The starting design is a nanobody modelled against a GntR family transcriptional regulator from Actinomycetes.

Target sequence: MTDRDFQPYRRVSPSRLRDRARSVWAADDPDRPPVVSDLVVAEEVPPPRVAEALGLDADALALVRRRVYLVEERPIQLAWTYYPAELVRESAIAEPETGPGGAYARLAELGSAPVRFREELRSRMPSHEEREVLRLGQAVPVIHVTRTAYQADDAAVEVNEMVLDAAAYVLEYHF

Starting nanobody: DVQLQASGGGSVQAGGSLRLSCVASQNISDFDNLGWYRQVPGSQRERVALIYEDKKKYAGSVEGRFTISRDNAKNSIYLQMNNLKPEDSAVYYCRAQGFREYWGQGTQVTVSS

Predicted complex (target, then binder):
């Protein structure tokens, strides 16, 4: 069921990821900043695909930030953001508040500024849990986005797994 | 909300076997991360075995002796424990994680010398 009063949230292409002075969210819709809910920050063994993408040994820990993003009280995105635990453990990334400029600014302070990104997007139907948490209407699909961020030597420093309410988003790309 | 019901614990002599079961109230196919943890009083809960998708991982102390498995049709996760040792005595908890995490109530395993 679509909320007739909700304007789709615009997610704008990679140019927003290159402006380290601003939060990624500020480039998307400055008039409707998201609210974070259900935040968990923990060190965990990551999914095998994430471990592989980050170049981690099978038992190595990642620091994960899991949260729900809401816009105008509507949950629009579930996110799991993974970092090599050894890299970020003593930084504000491991804290509830990441500070000005967000996690990418913190990575830059650690000498691991992201310089290249890869996104994989896939549409699918939601799991029962995803439908419950995102309060999805009947037959509303999700868009699963995996973003990998790479530092200058091409080592991956962040994997961001995102599940988007497809009815709440417009994905916009500029080339 | 997802509920997990753990069972199959009990007392066994060293060298014996037990099979733990954990039944979920919702389809376990919704969860990417399924696992068993254990805890002795006064200690932190430790990971014993997990399944991420189709990959299995084990604590070094149990590798080769324990096997984790899932049966999606029965909404169940299992831990086959062979060649049990007294140091395996603990309360065993199942865990399922998608976006949120869910824990079973625990089942006691006691291994006597």
């Amino acid at each position: 069921m679509t909320d007739r009063d909700f304007q789709p949230y615009r997610r704008v292409s990679p140019s927003r990821l290159r402006d380290r002075a601003r939060s990624v969210w500020a480039a998307d819709d400055p008039d409707r900043p998201p609210v974070v809910s259900d935040l968990v920050v923990a060190e965990e063994v990551p999914p095998p695909r994430v471990a592989e993408a980050l170049g981690l040994d099978a038992d190595a820990l990642a620091l994960v930030r899991r949260r729900v993003y809401l816009v105008e009280e509507r949950p629009i995105q579930l996110a799991w953001t993974y970092y090599p635990a050894e890299l970020v453990r003593e930084s504000a990334i491991a804290e509830p508040e990441t500070g000005p400029g967000g996690a990418y600014a913190r990575l830059a302070e650690l000498g691991s500024a992201p310089v290249r990104f890869r996104e994989e997007l896939r549409s699918r139907m939601p799991s029962h849990e995803e439908r419950e948490v995102l309060r999805l209407g009947q037959a509303v699909p999700v868009i699963h986005v995996t973003r990998t961020a790479y530092q200058a030597d091409d080592a991956a420093v962040e994997v961001n797994e995102m599940v988007l309410d497809a009815a709440a988003y417009v994905l916009e790309y500029h080339f | 909300d997802v509920q997990l019901q753990a069972s199959g614990g009990g007392s066994v002599q060293a060298g014996g076997s037990l099979r733990l079961s954990c039944v979920a109230s919702q389809n376990i196919s919704d969860f990417d991360n399924l696992g068993w943890y254990r805890q002795v009083p006064g200690s932190q809960r430790e990971r014993v075995a997990l399944i991420y998708e189709d990959k299995k991982k084990y604590a070094g102390s149990v590798e080769g002796r324990f096997t984790i498995s899932r049966d999606n049709a029965k909404n169940s996760i299992y831990l086959q424990m062979n060649n049990l040792k007294p140091e395996d005595s603990a309360v065993y908890y199942c865990r399922a994680q998608g976006f949120r995490e869910y824990w079973g109530q625990g089942t006691q395993v006691t291994v006597s010398s």

Every structure here is computed, and all binding outcomes are deduced from those models without any measurement. Numbering runs sequentially along each chain and follows no antibody scheme.

The binder's CDR3 loop sets Phe99 among target Arg66, Arg67, Val68, Leu78, Trp80 and Val133, while its Arg95 and Arg100 form salt bridges with target Glu44 and Asp38. CDR2 lies along the target's stretch from Pro46 to Arg49, and CDR1 reaches target Ser127 and His128. Each variant is made from, and compared with, the best design so far, the incumbent.

## Variant 1

What does Glu53→Val/Phe99→Leu, in CDR2 and CDR3, do?

Prediction: Affinity decreases sharply in silico, and the variant cannot be placed reliably. Valine cannot keep Glu53's salt bridge to target Arg49, and leucine lacks the ring that lies against target Leu78 and Trp80. Either loss could be responsible.

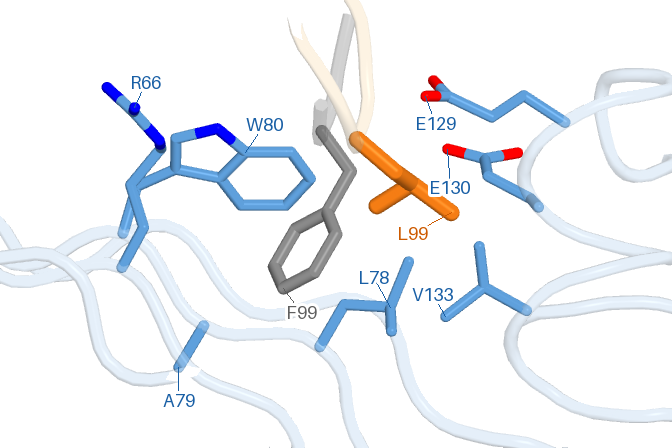
Phe99→Leu overlaid on the earlier design's pose, with the old side chain gray, the new one orange, and target residues including Leu78 and Trp80 blue. These views use one predicted model apiece and draw its polar contacts as dashes; a bond that most other predictions lack is treated as absent in the text.

## Variant 2

How does Phe99→Met fare alone?

Prediction: It is expected to bind far more weakly, and no dependable pose emerges. Methionine is hydrophobic but flexible, so the target pocket around Leu78, Trp80 and Val133 appears to select for shape as well as greasiness.

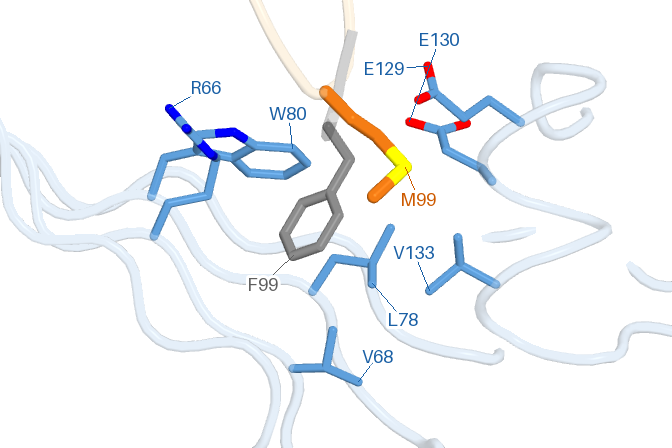
Phe99→Met among target Val68, Leu78, Trp80 and Val133.

## Variant 3

What follows from Tyr102→Val, at the end of CDR3?

Prediction: The modelled interface deteriorates severely, leaving the binder's position uncertain. Tyr102 hydrogen-bonds to target Glu129, whereas valine has neither hydroxyl nor ring. This substitution cannot tell which feature matters.

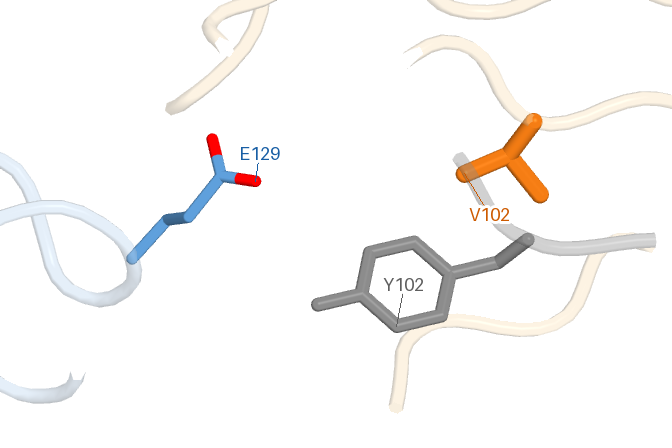
Tyr102→Val beside target Glu129.

## Variant 4

How does Asp30→Asn/Phe99→Tyr, in CDR1 and CDR3, compare?

Prediction: It underperforms badly in silico, with no trustworthy pose. In the incumbent, Asp30 touches target Ser127 and hydrogen-bonds to the His128 backbone. Asparagine removes its charge, while tyrosine brings a hydroxyl to a largely nonpolar pocket. Both are plausible costs.

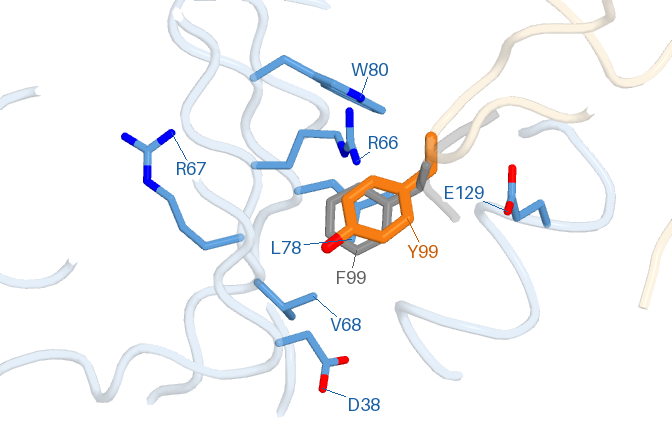
Phe99→Tyr near target Asp38, Val68, Leu78 and Trp80.

## Variant 5

What happens with Lys57→Ala/Phe99→Val, in CDR2 and CDR3?

Prediction: The variant is modelled to bind more weakly. Ala57 loses lysine's hydrogen bond to the target Ala58 backbone and makes no lasting contact. Val99 still meets target Leu78, Trp80 and Val133 and now rests against Glu129 and Glu130, but it misses Arg66, Arg67 and Val68, probably for lack of reach.

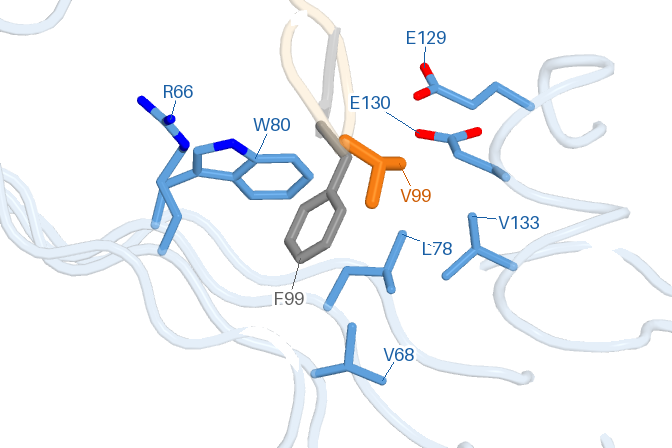
Phe99→Val among target Arg66, Val68, Leu78 and Trp80.

## Variant 6

What is the effect of Tyr52→Val in CDR2?

Prediction: Computed affinity increases, and this variant becomes the incumbent. Tyrosine lies across target Pro46, Pro47 and Pro48, whereas valine sits against Val45 and Pro47. Binder Leu50, Glu53 and Gln97 gain contacts with target Val45, Pro47 and Arg66, respectively. A compact side chain may let its neighbours settle closer to this nonpolar stretch.

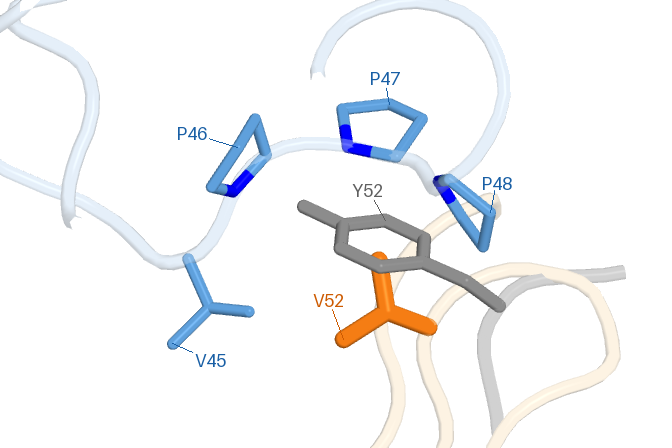
Tyr52→Val beside target Val45, Pro46, Pro47 and Pro48.

## Variant 7

With Val52 in place, what does Lys55→Met/Gln97→Tyr, in CDR2 and CDR3, do?

Prediction: The modelled interface improves, and both substitutions join the incumbent. Met55 keeps lysine's contact with target Pro48 without carrying a charge. Tyr97 trades glutamine's hydrogen bond to target Glu44 for one to Arg66 and lies against both, which may suit a broad ring with a polar tip. Binder Arg100 loses its salt bridge to target Asp38. Neither substitution can be credited separately.

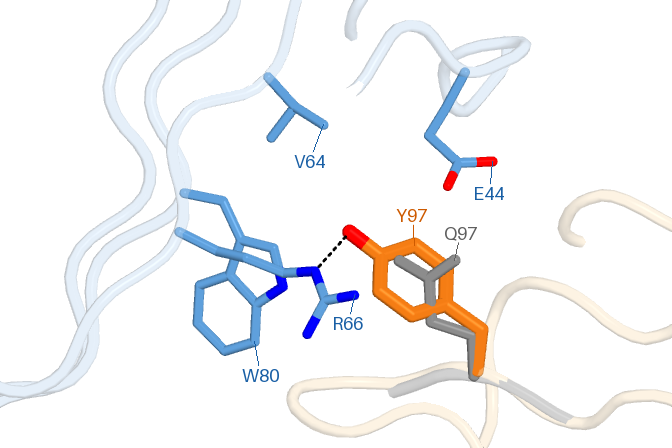
Gln97→Tyr near target Glu44, Val64, Arg66 and Trp80.

## Variant 8

How does Glu53→Pro/Phe99→Leu fare?

Prediction: Expected affinity decreases steeply, and the complex has no reliable arrangement. Proline forfeits the salt bridge to target Arg49 and may distort CDR2, while leucine removes the ring from the pocket. Both leucine variants also change Glu53, so the effects remain entangled.

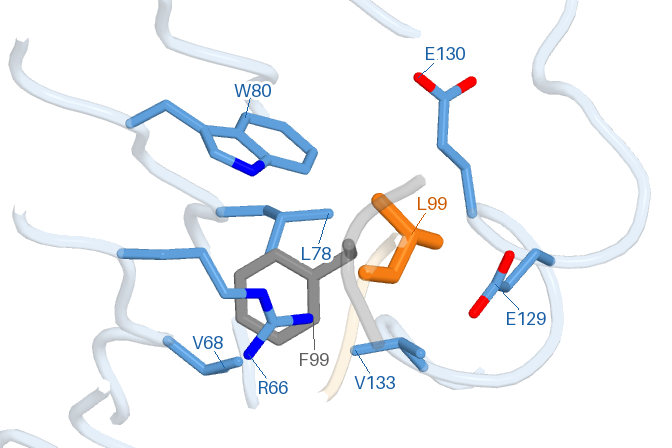
Phe99→Leu among target Arg66, Leu78, Trp80 and Val133.

## Variant 9

What comes of Tyr97→Lys in CDR3?

Prediction: It underperforms the incumbent in silico. Lysine forms a salt bridge with target Glu44 but puts a positive charge near target Arg66, tyrosine's hydrogen-bond partner. Binder Gly98 also loses its backbone bond to target Trp80, although Arg100 regains target Asp38. Repulsion and lost packing seem to outweigh the new ion pairs.

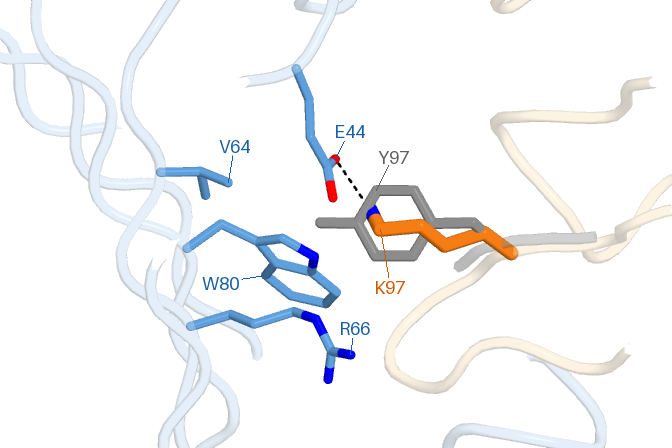
Tyr97→Lys near target Glu44, Arg66 and Trp80.

## Variant 10

What does Asp30→Ser/Phe99→Ile change?

Prediction: The modelled interface deteriorates. Ser30 only grazes target Ser127 and lacks the bond to the His128 backbone. Ile99 keeps the backbone bonds to target Arg66 and Glu129 but no longer nestles against Arg66, Arg67 or Val68. Added contacts from binder Val52 and Tyr102 do not make up the difference.

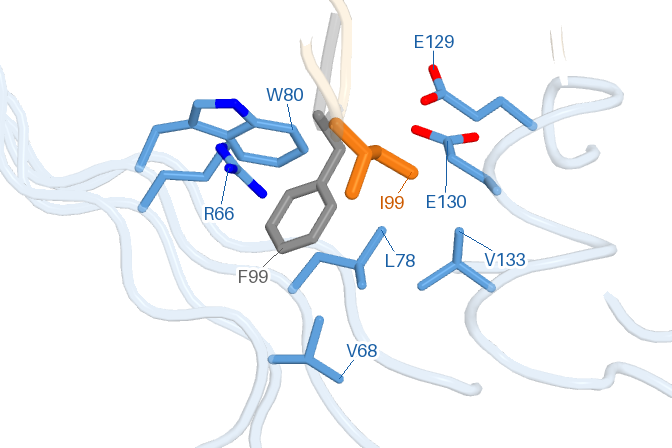
Phe99→Ile among target Val68, Leu78, Trp80 and Val133.

## Variant 11

How does Tyr102→Phe compare?

Prediction: Computed affinity is essentially unchanged, and the incumbent stays. The hydrogen bond to target Glu129 disappears, but binder Arg100 gains a salt bridge to that residue, among other shifts. Set beside the valine result, this suggests that the ring matters more than the hydroxyl.

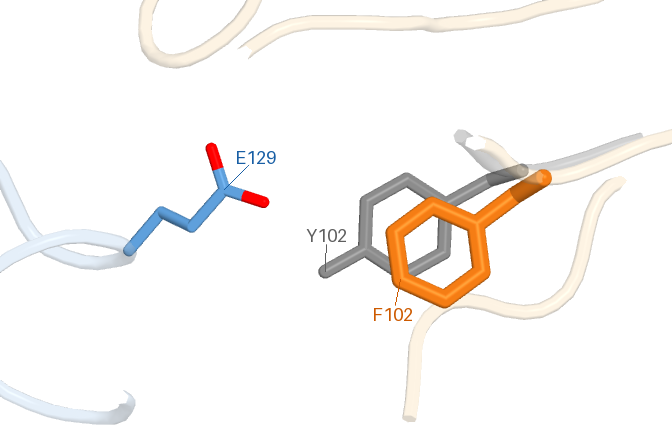
Tyr102→Phe beside target Glu129.

## Variant 12

What results from Gln26→Glu/Leu50→Arg, in CDR1 and CDR2?

Prediction: The variant is predicted to bind much more weakly. The contacts do not explain this, since Glu26 still hydrogen-bonds to target His128 and Arg50 still meets target Val45. Placing a charge against nonpolar Val45 could be costly, but so could the new charge at binder position 26.

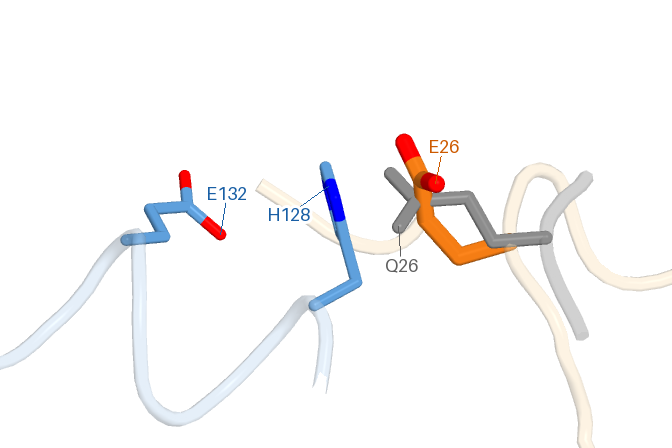
Gln26→Glu near target His128 and Glu132.

## Variant 13

What happens with Asn33→Gln/Gly98→Pro, in CDR1 and CDR3?

Prediction: The modelled interface deteriorates drastically, and no convincing pose remains. Asn33 only brushes target Glu44 and Val45, while Gly98 bonds through its backbone to target Trp80. Proline restricts the backbone and may reshape the loop beside Phe99, though the longer glutamine could also interfere.

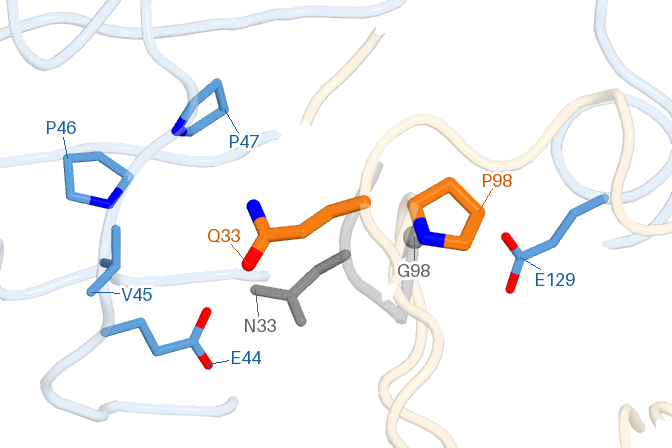
Asn33→Gln/Gly98→Pro with target Glu44, Val45 and Glu129.

## Variant 14

How does Asp30→Lys/Arg95→Ile, in CDR1 and CDR3, fare?

Prediction: It underperforms by a wide margin in silico and cannot be positioned with confidence. Lysine reverses the charge beside target His128, at the start of a helix, where negative charge is generally favored. Isoleucine ends Arg95's proximity to like-charged target Arg66 but also sacrifices its salt bridge to Glu44.

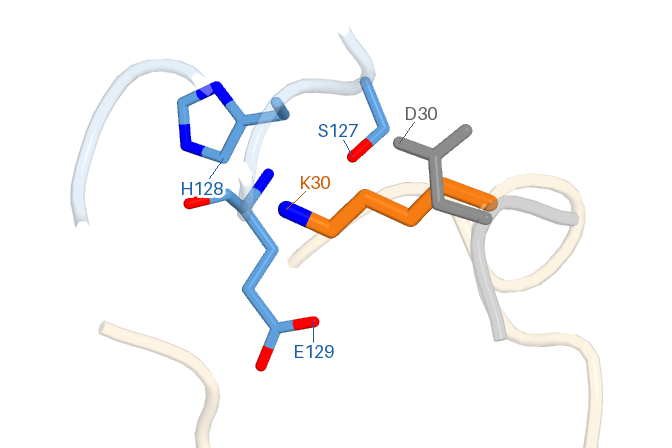
Asp30→Lys overlaid on the earlier design's pose, near target Ser127, His128 and Glu129.

## Variant 15

What does Phe99→Ile/Arg100→Leu do within CDR3?

Prediction: Modelled affinity holds about level, so the incumbent is retained. Ile99 keeps its backbone bonds and much of the pocket, though not target Val68. Leu100 preserves the backbone bond to target Glu129 and touches Asp38 and Val133. Target Arg66 gains a salt bridge with binder Glu101 while losing its hydrogen bond to Tyr97. The gains may offset the missing ring.

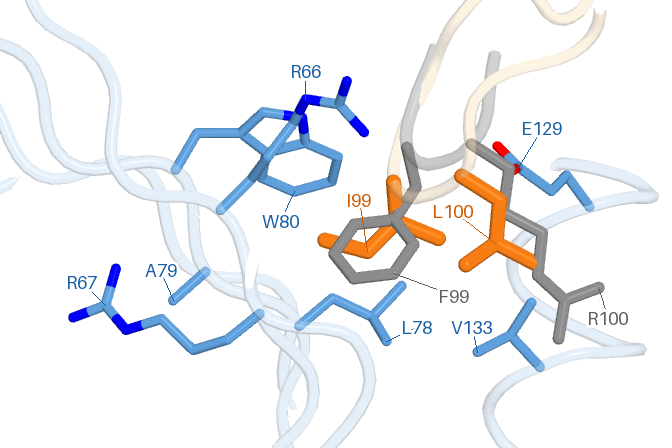
Phe99→Ile/Arg100→Leu among target Leu78, Trp80, Glu129 and Val133.

## Variant 16

What follows from Phe99→Tyr/Glu101→Val in CDR3?

Prediction: Computed affinity decreases greatly, and the pose becomes unreliable. Glu101 has only glancing contact with target Arg66. Both Tyr99 variants fare poorly, hinting that the pocket disfavors a hydroxyl, but neither isolates it.

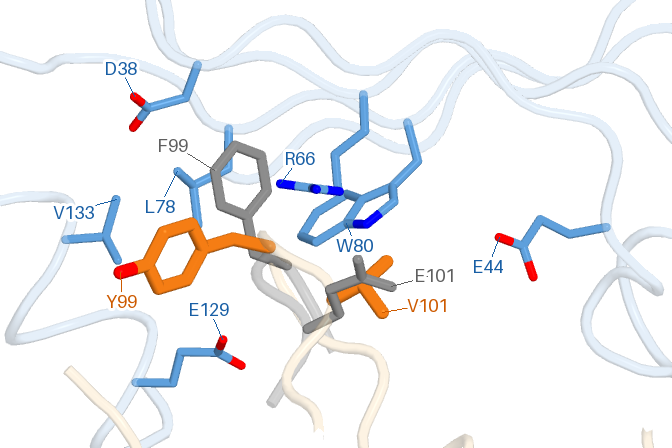
Phe99→Tyr/Glu101→Val near target Arg66, Leu78, Trp80 and Glu129.

## What the target wants

The best design is variant 7, which carries Tyr52→Val/Lys55→Met/Gln97→Tyr. It is predicted to bind far more tightly than the start, with moderate confidence in the modelled interface.

Final sequence: DVQLQASGGGSVQAGGSLRLSCVASQNISDFDNLGWYRQVPGSQRERVALIVEDMKKYAGSVEGRFTISRDNAKNSIYLQMNNLKPEDSAVYYCRAYGFREYWGQGTQVTVSS

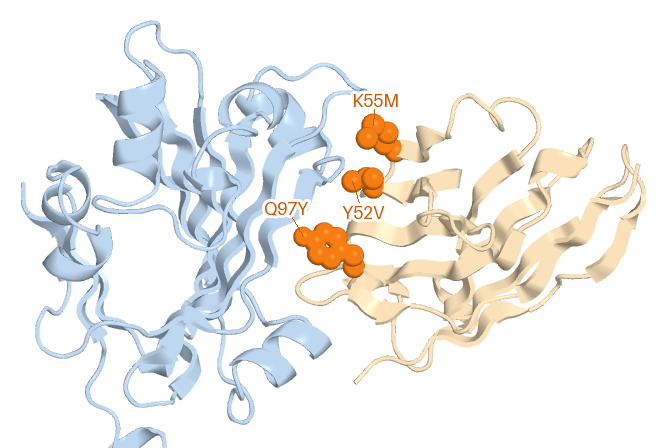
The whole final complex, with the target pale blue, the binder pale orange and the side chains that differ from the start as orange spheres.

In CDR3, the predictions favor Phe99 in the target's Leu78, Trp80 and Val133 pocket, with backbone bonds to Arg66 and Glu129. Isoleucine keeps pace when paired with Leu100. Tyrosine at binder position 97 suits the target's oppositely charged Glu44 and Arg66 better than lysine does, and position 102 appears to need an aromatic ring.

In CDR2, the models favor compact, nonpolar Val52 against the target's Val45 and proline stretch, accompanied by Leu50 and Met55. They also support keeping binder Asp30, Glu53, Lys57 and Arg95 for their polar contacts, and Gly98 for its backbone, although each is changed only in a pair.

The predictions argue against Met99, Lys97 and Val102 individually. Less certainly, they disfavor leucine, valine or tyrosine at 99, proline at 53 or 98, and new charges at 26 and 50.